# Mutating an antibody against a PTS EIIB domain

The target is a PTS EIIB type-3 domain-containing protein from Bacillota.

Target sequence: MKILILCATGTSSNIVVESVKKAVGDLNIKIAAKGIEEIEDNVESCDLILLGPQIKYKLETVQKVVEDKNIPVGIIDSMDYGLCRGEEILNKAIQLISLFKGE

Starting antibody Fv, with VH and VL each numbered sequentially: VH: EVQLVQSGAEVKKPGESLKISCKGSGYSFTTALIGWVRQMPGKGLEWMGDILTGKGITTYSEKFKVQVTISADKSISTAYLQWSSLKASDTAMYYCARALPDVFKIGLRYYDYWGQGTLVTVSS VL: DIVMTQTPLSLSVTPGQPASISCRSSQSLVDSDGDNWLHWYLQKPGQSPQLLIYKASNRDSGVPDRFSGSGSGTDFTLKISRVEAEDVGVYYCSQGLQDPITFGQGTKVEIK

In silico complex, binder last:
Amino acid sequence: MKILILCATGTSSNIVVESVKKAVGDLNIKIAAKGIEEIEDNVESCDLILLGPQIKYKLETVQKVVEDKNIPVGIIDSMDYGLCRGEEILNKAIQLISLFKGE
Amino acid sequence: EVQLVQSGAEVKKPGESLKISCKGSGYSFTTALIGWVRQMPGKGLEWMGDILTGKGITTYSEKFKVQVTISADKSISTAYLQWSSLKASDTAMYYCARALPDVFKIGLRYYDYWGQGTLVTVSS
Amino acid sequence: DIVMTQTPLSLSVTPGQPASISCRSSQSLVDSDGDNWLHWYLQKPGQSPQLLIYKASNRDSGVPDRFSGSGSGTDFTLKISRVEAEDVGVYYCSQGLQDPITFGQGTKVEIK
């Protein structure tokens, strides 16, 4: 399972991303964090794309880039992002992948 | 390119069953919703319901929820609208339409691609 | 159910002139993030509906810039800066905020 998190500035040092990675623990889940401009180089084997709330206006653009791929797209809740709720973000992401992939 | 191709026009009698189809291509069928919209002759648009095609989760307008069944077969990228017993008042054009949701807000939607329509005529 | 009310229901326009269509909702269409879930569709004669404007003001891909959407909350407007022959048809506003999804009655735009 691979989750791609897109951020406004392309930084992997984001404390929210680190809180998600910490929540992964021993689960077989890869978390990649990239800037929105890097999307096309990073969607291979991706199961879910999450946008930081600062780039929520890019939702439709990202959806169109990946519309021929099996990749659901969503925006991280502003409260979860602002409070660095890595476990909450991860748990919601797992539920959503299950909803769209159907088994 | 994204396409929704619907099954052909139908002429039926009251009491007959019918299943019409909507095949999606050019996109990942399981990451989207397919909605069904009725247009009665000379009238406006009426939402009938949606299906989240990955899990097969359906939502219906109360007006239509006992009238029709919405389903999908994701192995052939096809959504369906089905009647067990047609009425003359079911004479209408039926459209399918795609929505790409924010997956955290699946209930919030707009339809960016539409099928060509299936005309259903029910008369004795 | 959220009732969508369009005015006018019919509009006859000289080619090259502007047109304006109003849409009002019985409830606010603003989501928790401040987005307005009001959309505009055009149904040309003999065709299926097509998306013009999503979330009040965003043009769909390939929609000419003579189409613009504005408004918030309960009061929305579609403007066509210079009507062309290809713009004839029925315009529908629609809310996508809550079930059941609802449409306005439609505004038929014709060329004089």
């Amino acid at each position: 399972m691979k989750i791609l998190i897109l951020c406004a500035t392309g930084t992997s040092s984001n404390i929210v991303v680190e809180s998600v990675k910490k929540a992964v623990g021993d689960l077989n889940i890869k978390i990649a964090a990239k800037g929105i401009e890097e999307i096309e180089d990073n969607v291979e084997s991706c199961d879910l794309i999450l946008l930081g709330p600062q780039i929520k206006y890019k939702l439709e653009t990202v959806q169109k880039v990946v519309e021929d791929k099996n990749i659901p797209v969503g925006i991280i809740d502003s409260m979860d992002y602002g409070l660095c709720r890595g476990e909450e973000i991860l748990n919601k992401a797992i539920q959503l992948i299950s909803l769209f992939k159907g088994e | 390119e994204v396409q929704l191709v619907q099954s052909g026009a139908e002429v039926k009698k009251p009491g007959e069953s019918l299943k019409i189809s909507c095949k999606g291509s050019g996109y990942s069928f399981t990451t989207a919703l397919i909605g069904w919209v009725r247009q009665m002759p000379g009238k406006g648009l009426e939402w009938m319901g949606d299906i989240l095609t990955g899990k097969g989760i359906t939502t219906y307008s109360e007006k239509f929820k006992v009238q029709v069944t919405i389903s999908a077969d994701k192995s052939i990228s096809t959504a369906y609208l089905q009647w067990s017993s047609l009425k003359a008042s079911d004479t209408a054009m039926y459209y399918c339409a795609r929505a790409l949701p924010d997956v955290f807000k699946i209930g919030l939607r707009y339809y960016d691609y539409w099928g060509q329509g299936t005309l259903v005529t029910v008369s004795s | 159910d959220i009732v969508m009310t369009q005015t006018p229901l019919s509009l006859s326009v000289t080619p090259g002139q502007p047109a304006s269509i109003s849409c009002r909702s019985s409830q606010s269409l603003v989501d928790s993030d401040g987005d307005n879930w009001l959309h505009w569709y055009l149904q040309k004669p003999g065709q299926s509906p097509q998306l013009l404007i999503y979330k009040a003001s965003n043009r769909d891909s390939g929609v000419p810039d003579r189409f613009s959407g504005s408004g918030s909350g309960t009061d929305f407007t579609l403007k066509i800066s210079r009507v062309e022959a290809e713009d004839v048809g029925v315009y529908y506003c629609s809310q996508g905020l809550q079930d059941p999804i609802t449409f306005g009655q439609g505004t038929k735009v014709e060329i004089k």

Every structure and binding outcome here is a computed prediction, and nothing has been measured.

## 1. VH K55R

Does VH K55R outperform the parent sequence, meaning the best design so far? No, the two are predicted to bind about equally well, so the mutation is not kept.

In CDR-H2, VH K55 rests against target L99 and G102 and shares a backbone hydrogen bond with L99. Arginine loses that bond but keeps the packing, which suggests that one long, positive side chain can stand in for another here.

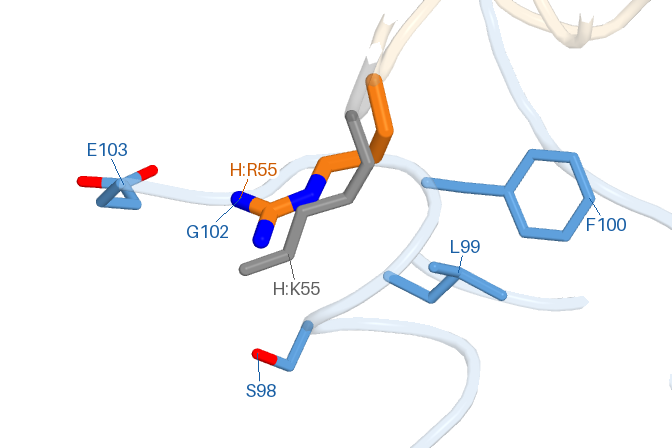
VH K55R near target L99 and G102, with the old side chain in gray, the new one in orange and target residues in blue. The close-ups each come from a single predicted structure, whose polar contacts are dashed; only those that persist from model to model count as bonds in the text.

## 2. VH K55R/F104N

Should VH K55R/F104N bind worse than the parent sequence? Yes, it is predicted to bind far worse.

VH F104, in CDR-H3, nestles among target L50, G74, I75, I76, K92 and L96. The variant has no reliably modelled complex. Since K55R alone changes little, the likely cause is the small, polar asparagine, a poor match for this largely hydrophobic patch.

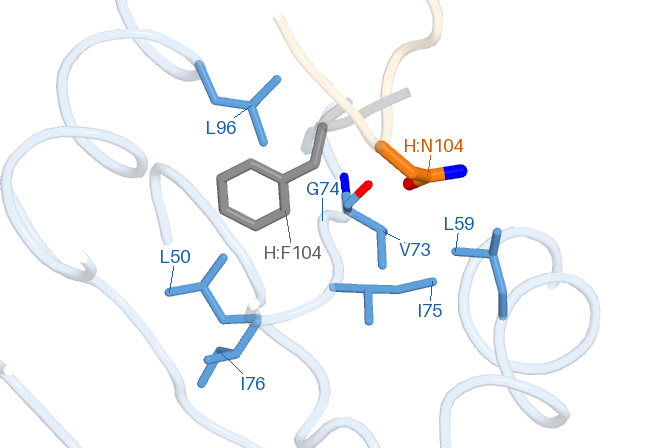
VH F104N with target L50, I75, I76 and L96.

## 3. VH V103L and VL D33K

Would a variant with VH V103L and VL D33K lose grip on the target? Yes, its predicted grip loosens sharply.

VH V103 in CDR-H3 pairs its backbone with target V73 and touches P72, L96 and F100. VL D33 in CDR-L1 contacts target K56, where a lysine could bring charge repulsion. The variant cannot be placed on the target with confidence, and either mutation could be responsible.

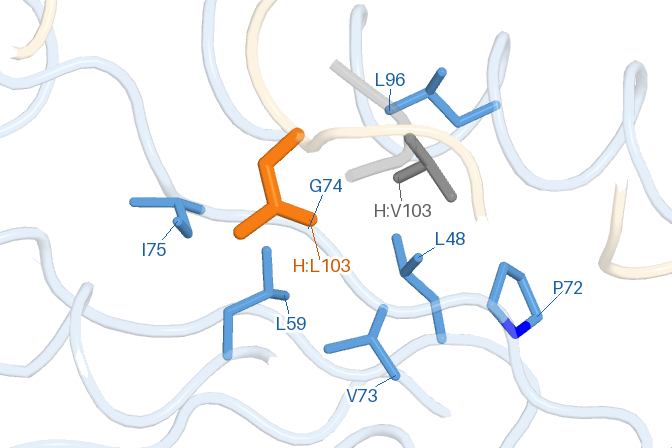
VH V103L overlaid on the parent complex, near target P72, V73 and L96.

## 4. VH T30R/R98S

Does VH T30R/R98S outperform the parent sequence? No, its predicted binding is much weaker.

VH T30 in CDR-H1 hydrogen-bonds to target N70, and VH R98 in CDR-H3 forms a salt bridge with target E67. Serine cannot supply that charge, and arginine may be too long to replace the threonine. With no dependable structure for the variant, both explanations remain inferences.

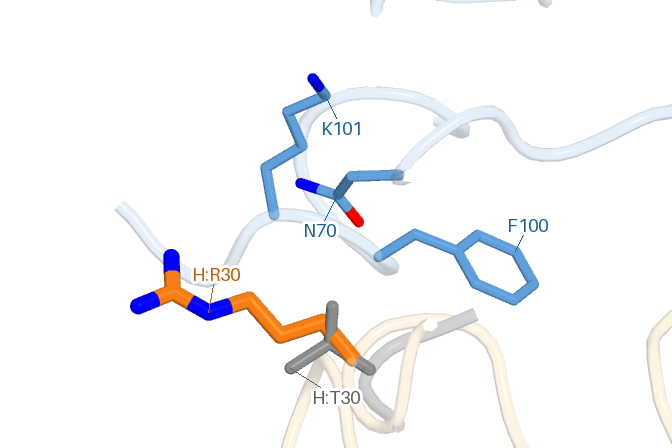
VH T30R overlaid on the parent complex, near target N70, F100 and K101.

## 5. VH R98H

Should we expect VH R98H to bind worse than the parent sequence? Yes, the prediction is worse.

VH R98 lies near the like charge of target K64 while pairing with E67. A shorter, mostly neutral histidine would ease the repulsion but give up the salt bridge. Its actual contacts are uncertain, though the result suggests that the bridge is worth more than the relief.

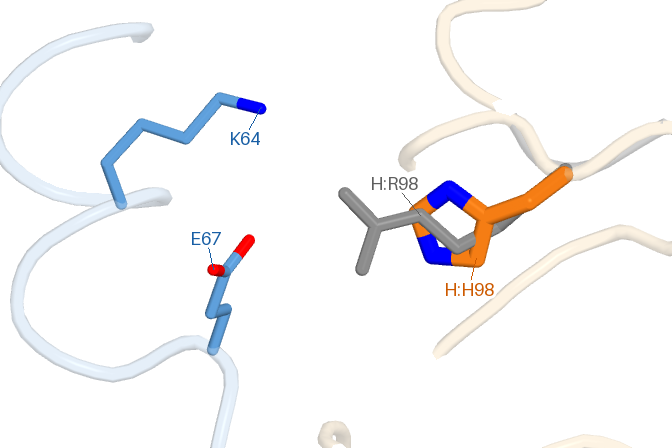
VH R98H overlaid on the parent complex, beside target K64 and E67.

## 6. VH D102Q and VL Y54K

Would VH D102Q with VL Y54K loosen the antibody's hold? Yes, the computed hold is weaker.

VH D102 in CDR-H3 fits against target L59, G74 and I75, hydrogen-bonding to the I75 backbone. VL Y54 in CDR-L2 lies against target E60. No clear binding arrangement emerges for the variant. Glutamine may overreach the backbone bond, or lysine may fail to replace the tyrosine's flat surface despite its complementary charge.

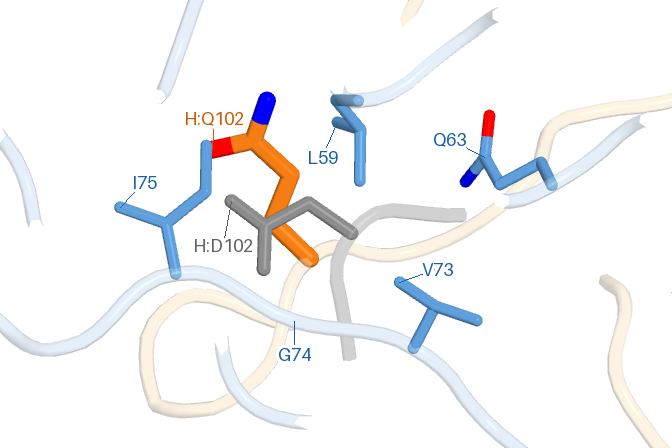
VH D102Q with target L59, G74 and I75.

## 7. VH P101T and VL K55E

Does VH P101T with VL K55E beat the parent sequence at binding? No, it is predicted to underperform.

VH P101 in CDR-H3 touches target F100 and hydrogen-bonds through its backbone to Q63. VL K55 in CDR-L2 makes a salt bridge with target E60. The variant's placement is unresolved, but glutamate would plausibly repel E60, and threonine could relax a loop shape held by proline.

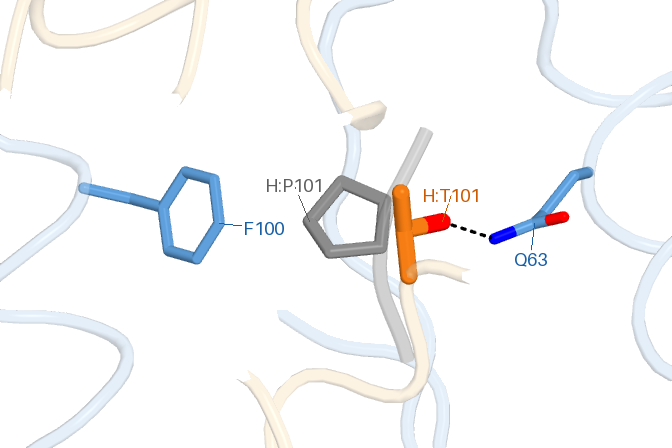
VH P101T with target Q63 and F100.

## 8. VH T31L/K55Y

Is VH T31L/K55Y likely to bind worse than the parent sequence? Yes, far worse in the prediction.

VH T31 in CDR-H1 sits against target N70, I71 and P72, while VH K55 meets target L99 and G102. Leucine and tyrosine both add bulk, and the lysine's charge disappears. Crowding is possible, but there is no trustworthy model of the complex to show it.

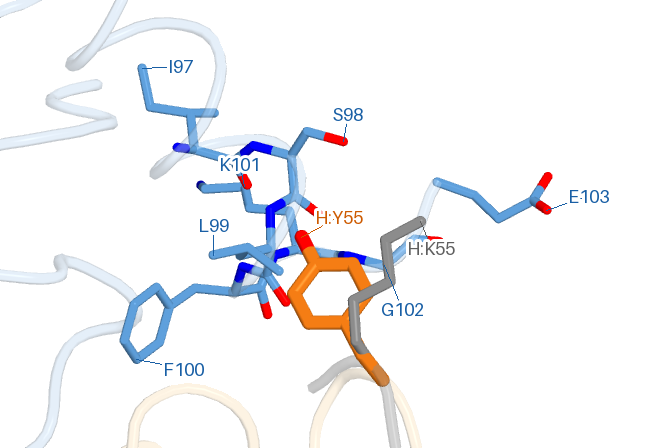
VH K55Y overlaid on the parent complex, near target L99, G102 and E103.

## 9. VH T30N/F104G

If VH T30N/F104G were made, would it lose grip? Yes, a large loss is predicted.

Asparagine might still hydrogen-bond to target N70 as VH T30 does, but glycine removes the whole ring that VH F104 sets against target L50, I75 and L96. The variant finds no convincing fit. A need for hydrophobic bulk at VH 104 would explain this, although T30N may contribute.

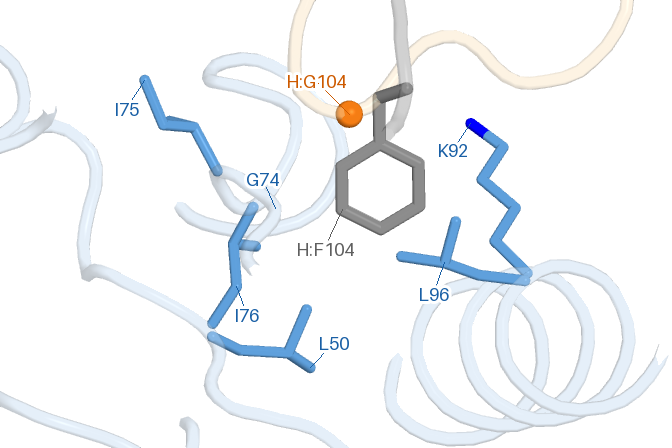
VH F104G with target L50, I75, K92 and L96.

## 10. VH T31A/K55I

Does VH T31A/K55I outperform the parent sequence? No, its predicted binding falls far short.

Alanine trims the VH side chain lying against target N70, I71 and P72. Isoleucine puts a branched, uncharged residue in place of the flexible lysine beside target L99. The new contacts cannot be established, so the cost cannot be assigned to either mutation.

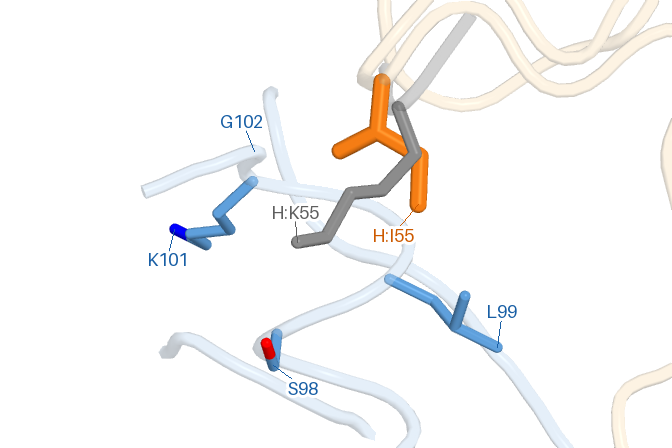
VH K55I overlaid on the parent complex, near target L99, K101 and G102.

## 11. VH D102I and VL D33Y

Should VH D102I with VL D33Y bind worse than the parent sequence? Yes, weaker binding is expected.

An isoleucine side chain cannot reproduce the hydrogen bond from VH D102 to the target I75 backbone. Tyrosine at VL 33 removes a negative charge near target K56. Either loss could matter, but the modelled complex is too uncertain to tell.

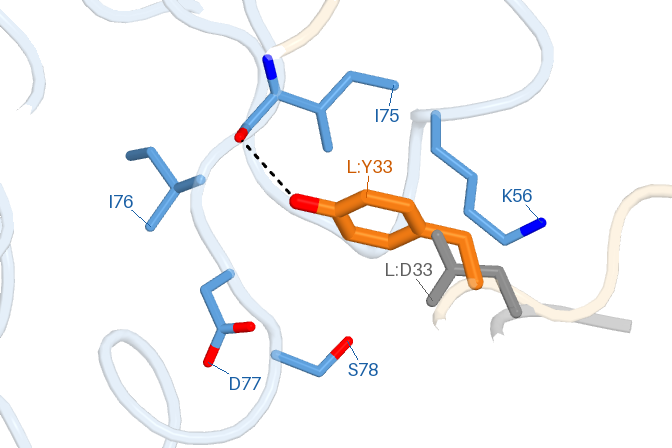
VL D33Y with target K56, D77 and S78.

## 12. VH V103I/F104W

Would VH V103I/F104W lose grip on the target? No, its predicted grip tightens, and it becomes the parent sequence.

VH I103 keeps valine's contacts, including the backbone pairing with target V73, and also reaches L48. VH W104 retains most of phenylalanine's neighbours, drops target G74, and adds D77, I89 and A93, plus a hydrogen bond from its own backbone to K92. The larger side chains probably fill the hydrophobic surface more completely, though their contributions cannot be separated.

Elsewhere, VL D33 comes near the like charge of target D77. Target K64 loses both its salt bridge with VH D112 and its unfavorable closeness to VH R98.

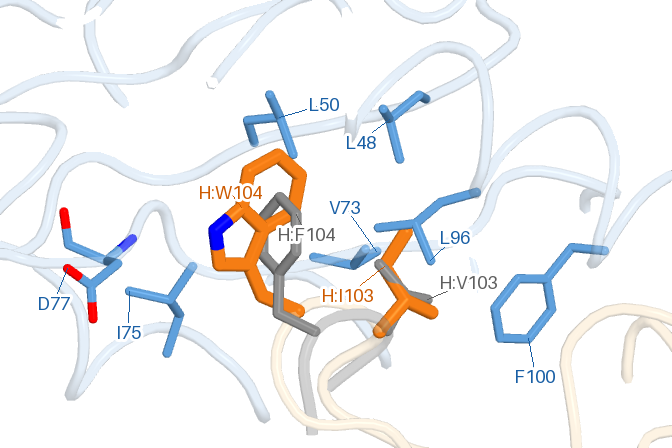
VH V103I/F104W with target L48, L50, V73, D77 and L96.

## 13. VH T31S/I103W

Does VH T31S/I103W outperform the new parent sequence? Yes, it is predicted to bind better, and both mutations carry forward.

VH W103 preserves the backbone pairing with target V73 and the packing against P72 and F100, while trading L48 and L96 for L99. VH S31 leaves target N70, I71 and P72 for F100, which VH L52 and I106 stop touching. VH W104 regains target G74, and VH S28 loses a hydrogen bond to the target K69 backbone.

A broad ring may suit this spot between the target's strand and helix, with the smaller serine perhaps making room. Neither mutation is tested alone.

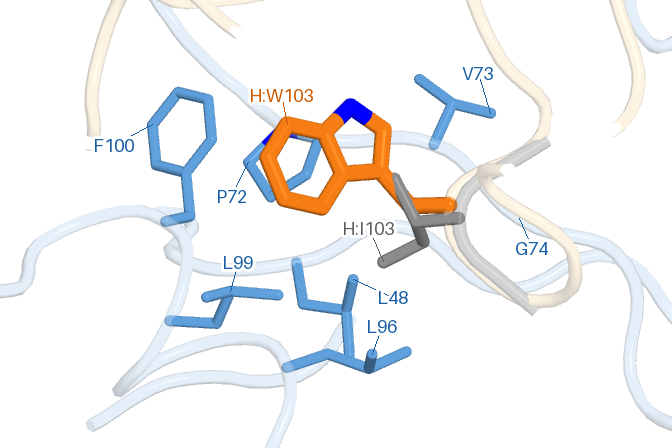
VH I103W with target P72, V73, L99 and F100.

## 14. VH S28R/D112E

Should VH S28R/D112E bind worse than the parent sequence? Yes, predicted binding is far worse.

VH S28 in CDR-H1 hydrogen-bonds to target N70 and pairs backbones with E67, whereas arginine only leans on N70. VH D112 in CDR-H3 again bridges to target K64 in the parent's model, but glutamate finds no lasting partner.

The losses spread: VH S31 leaves target F100, and the backbone hydrogen bonds from VH L100 to target Q63 and from VL D33 to target K56 disappear. The longer side chains may shift how the whole antibody sits.

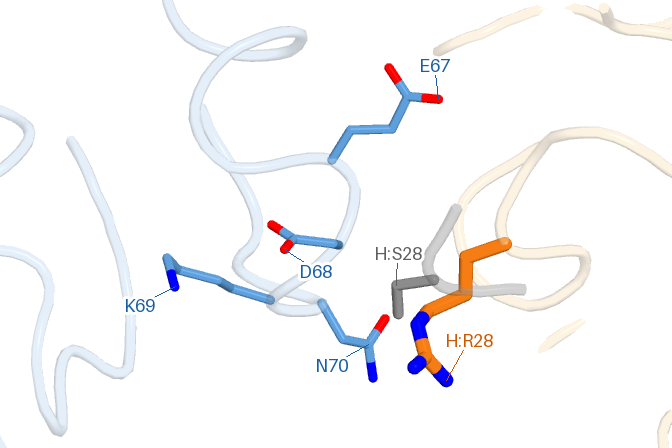
VH S28R with target E67, D68, K69 and N70.

## 15. VH W104E

Would VH W104E weaken the hold on the target? Yes, the predicted hold is much looser.

VH W104 lies among target L50, I75, I76, I89 and L96, and the glutamate variant yields no credible bound structure. Burying a charge there is probably costly, even with target K92 nearby. This single mutation directly supports the importance of VH 104 suggested by the asparagine and glycine variants.

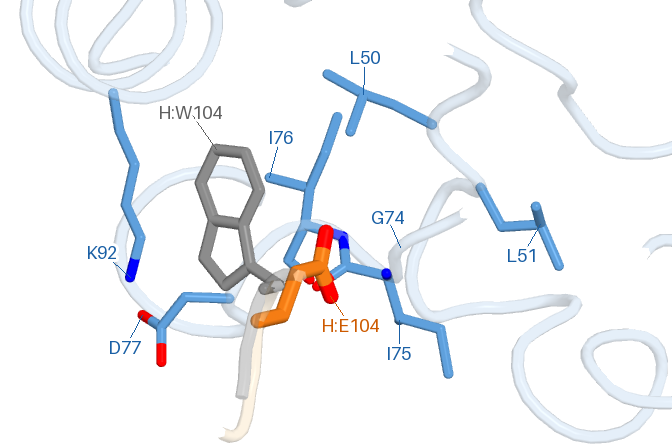
VH W104E overlaid on the parent complex, near target L50, I76, D77 and K92.

## 16. VH L100H

Does VH L100H bind better than the parent sequence? No, it is predicted to underperform by a wide margin.

VH L100 in CDR-H3 presses against target Q63 and hydrogen-bonds to it through the backbone. Histidine could in principle keep that bond, so its polar ring may instead upset the packing or the loop's shape. The variant's position on the target is too uncertain to check this.

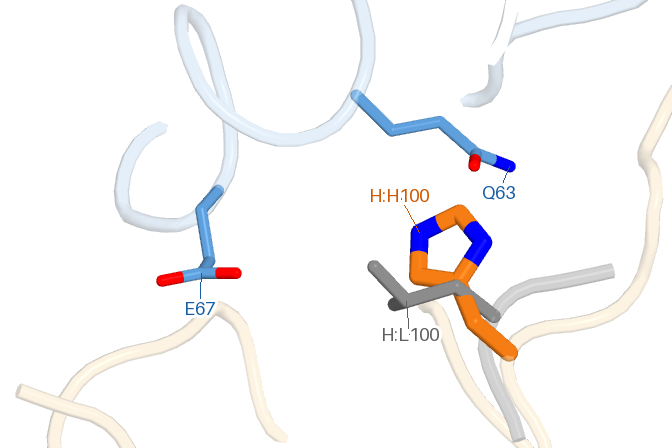
VH L100H overlaid on the parent complex, beside target Q63 and E67.

## 17. VH Y113D

Is VH Y113D expected to bind worse than the parent sequence? Yes, the computed binding is much worse.

VH Y113, at the end of CDR-H3, only grazes target K64, and the variant has no well-defined binding mode. So slight a contact does not explain the drop. The tyrosine may support the antibody's own loop structure.

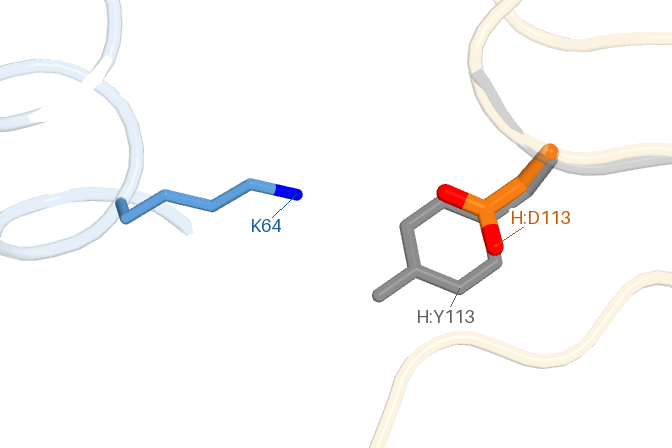
VH Y113D overlaid on the parent complex, near target K64.

## 18. VH I106P

If VH I106P were made, would it lose grip? No, its grip is predicted to tighten, and the mutation is kept.

VH I106 in CDR-H3 just brushes target L99, and proline makes no consistent target contact. VH S28 gains packing against target K69, while VH W103 loses target L99. These small shifts do not clearly account for the gain. Proline may stiffen the loop in a shape that presents both tryptophans well.

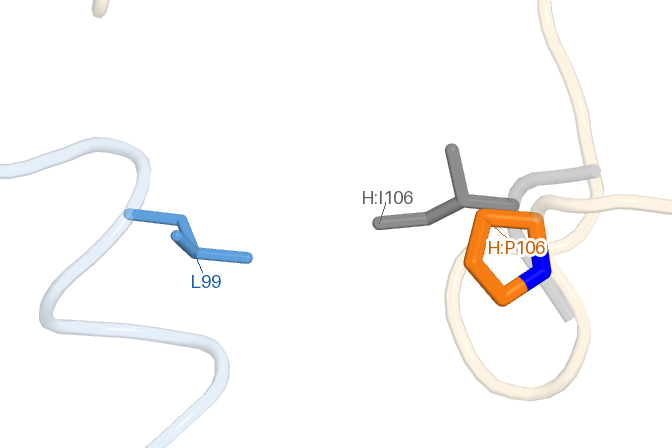
VH I106P near target L99.

## What this target wants from a binder

The best design overall carries VH T31S/V103W/F104W/I106P with an unchanged VL. It is predicted to bind far better than the starting antibody, and its interface is modelled with confidence.

Final sequence: VH: EVQLVQSGAEVKKPGESLKISCKGSGYSFTSALIGWVRQMPGKGLEWMGDILTGKGITTYSEKFKVQVTISADKSISTAYLQWSSLKASDTAMYYCARALPDWWKPGLRYYDYWGQGTLVTVSS VL: DIVMTQTPLSLSVTPGQPASISCRSSQSLVDSDGDNWLHWYLQKPGQSPQLLIYKASNRDSGVPDRFSGSGSGTDFTLKISRVEAEDVGVYYCSQGLQDPITFGQGTKVEIK

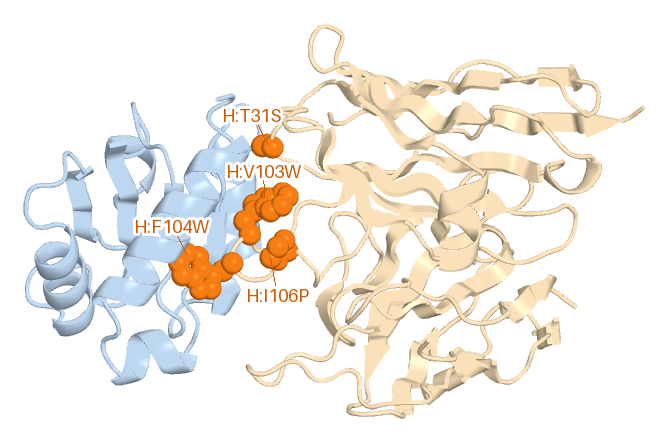
The final complex, with the target in pale blue, the binder in pale orange and side chains that differ from the start as orange spheres.

The predictions favor large aromatic side chains at the centre of CDR-H3. VH W104 covers the hydrophobic patch around target L50, I76, I89 and L96, while VH W103 lies against target P72, L96 and F100 and pairs backbones with V73. Proline is favored at VH 106, possibly for loop shape, and a small serine at VH 31 works alongside W103.

Around that core, the predictions favor keeping the polar partners: VH R98 for target E67, VH D102 for the target I75 backbone, and small VH S28 and T30 along the target's E67 to N70 loop. VH L100 and P101 offer their backbones to target Q63, and VH 55 accepts lysine or arginine. VL Y54 and K55 meet target E60, while VL D33 and D35 meet target K56. Much of the evidence for this rim comes from paired mutations or contacts alone, so individual preferences are less certain.

Above all, the predictions argue against a small, polar or charged side chain at VH 104. They also disfavor histidine at VH 98 or 100 and aspartate at VH 113, where the tyrosine seems to matter even though it hardly meets the target.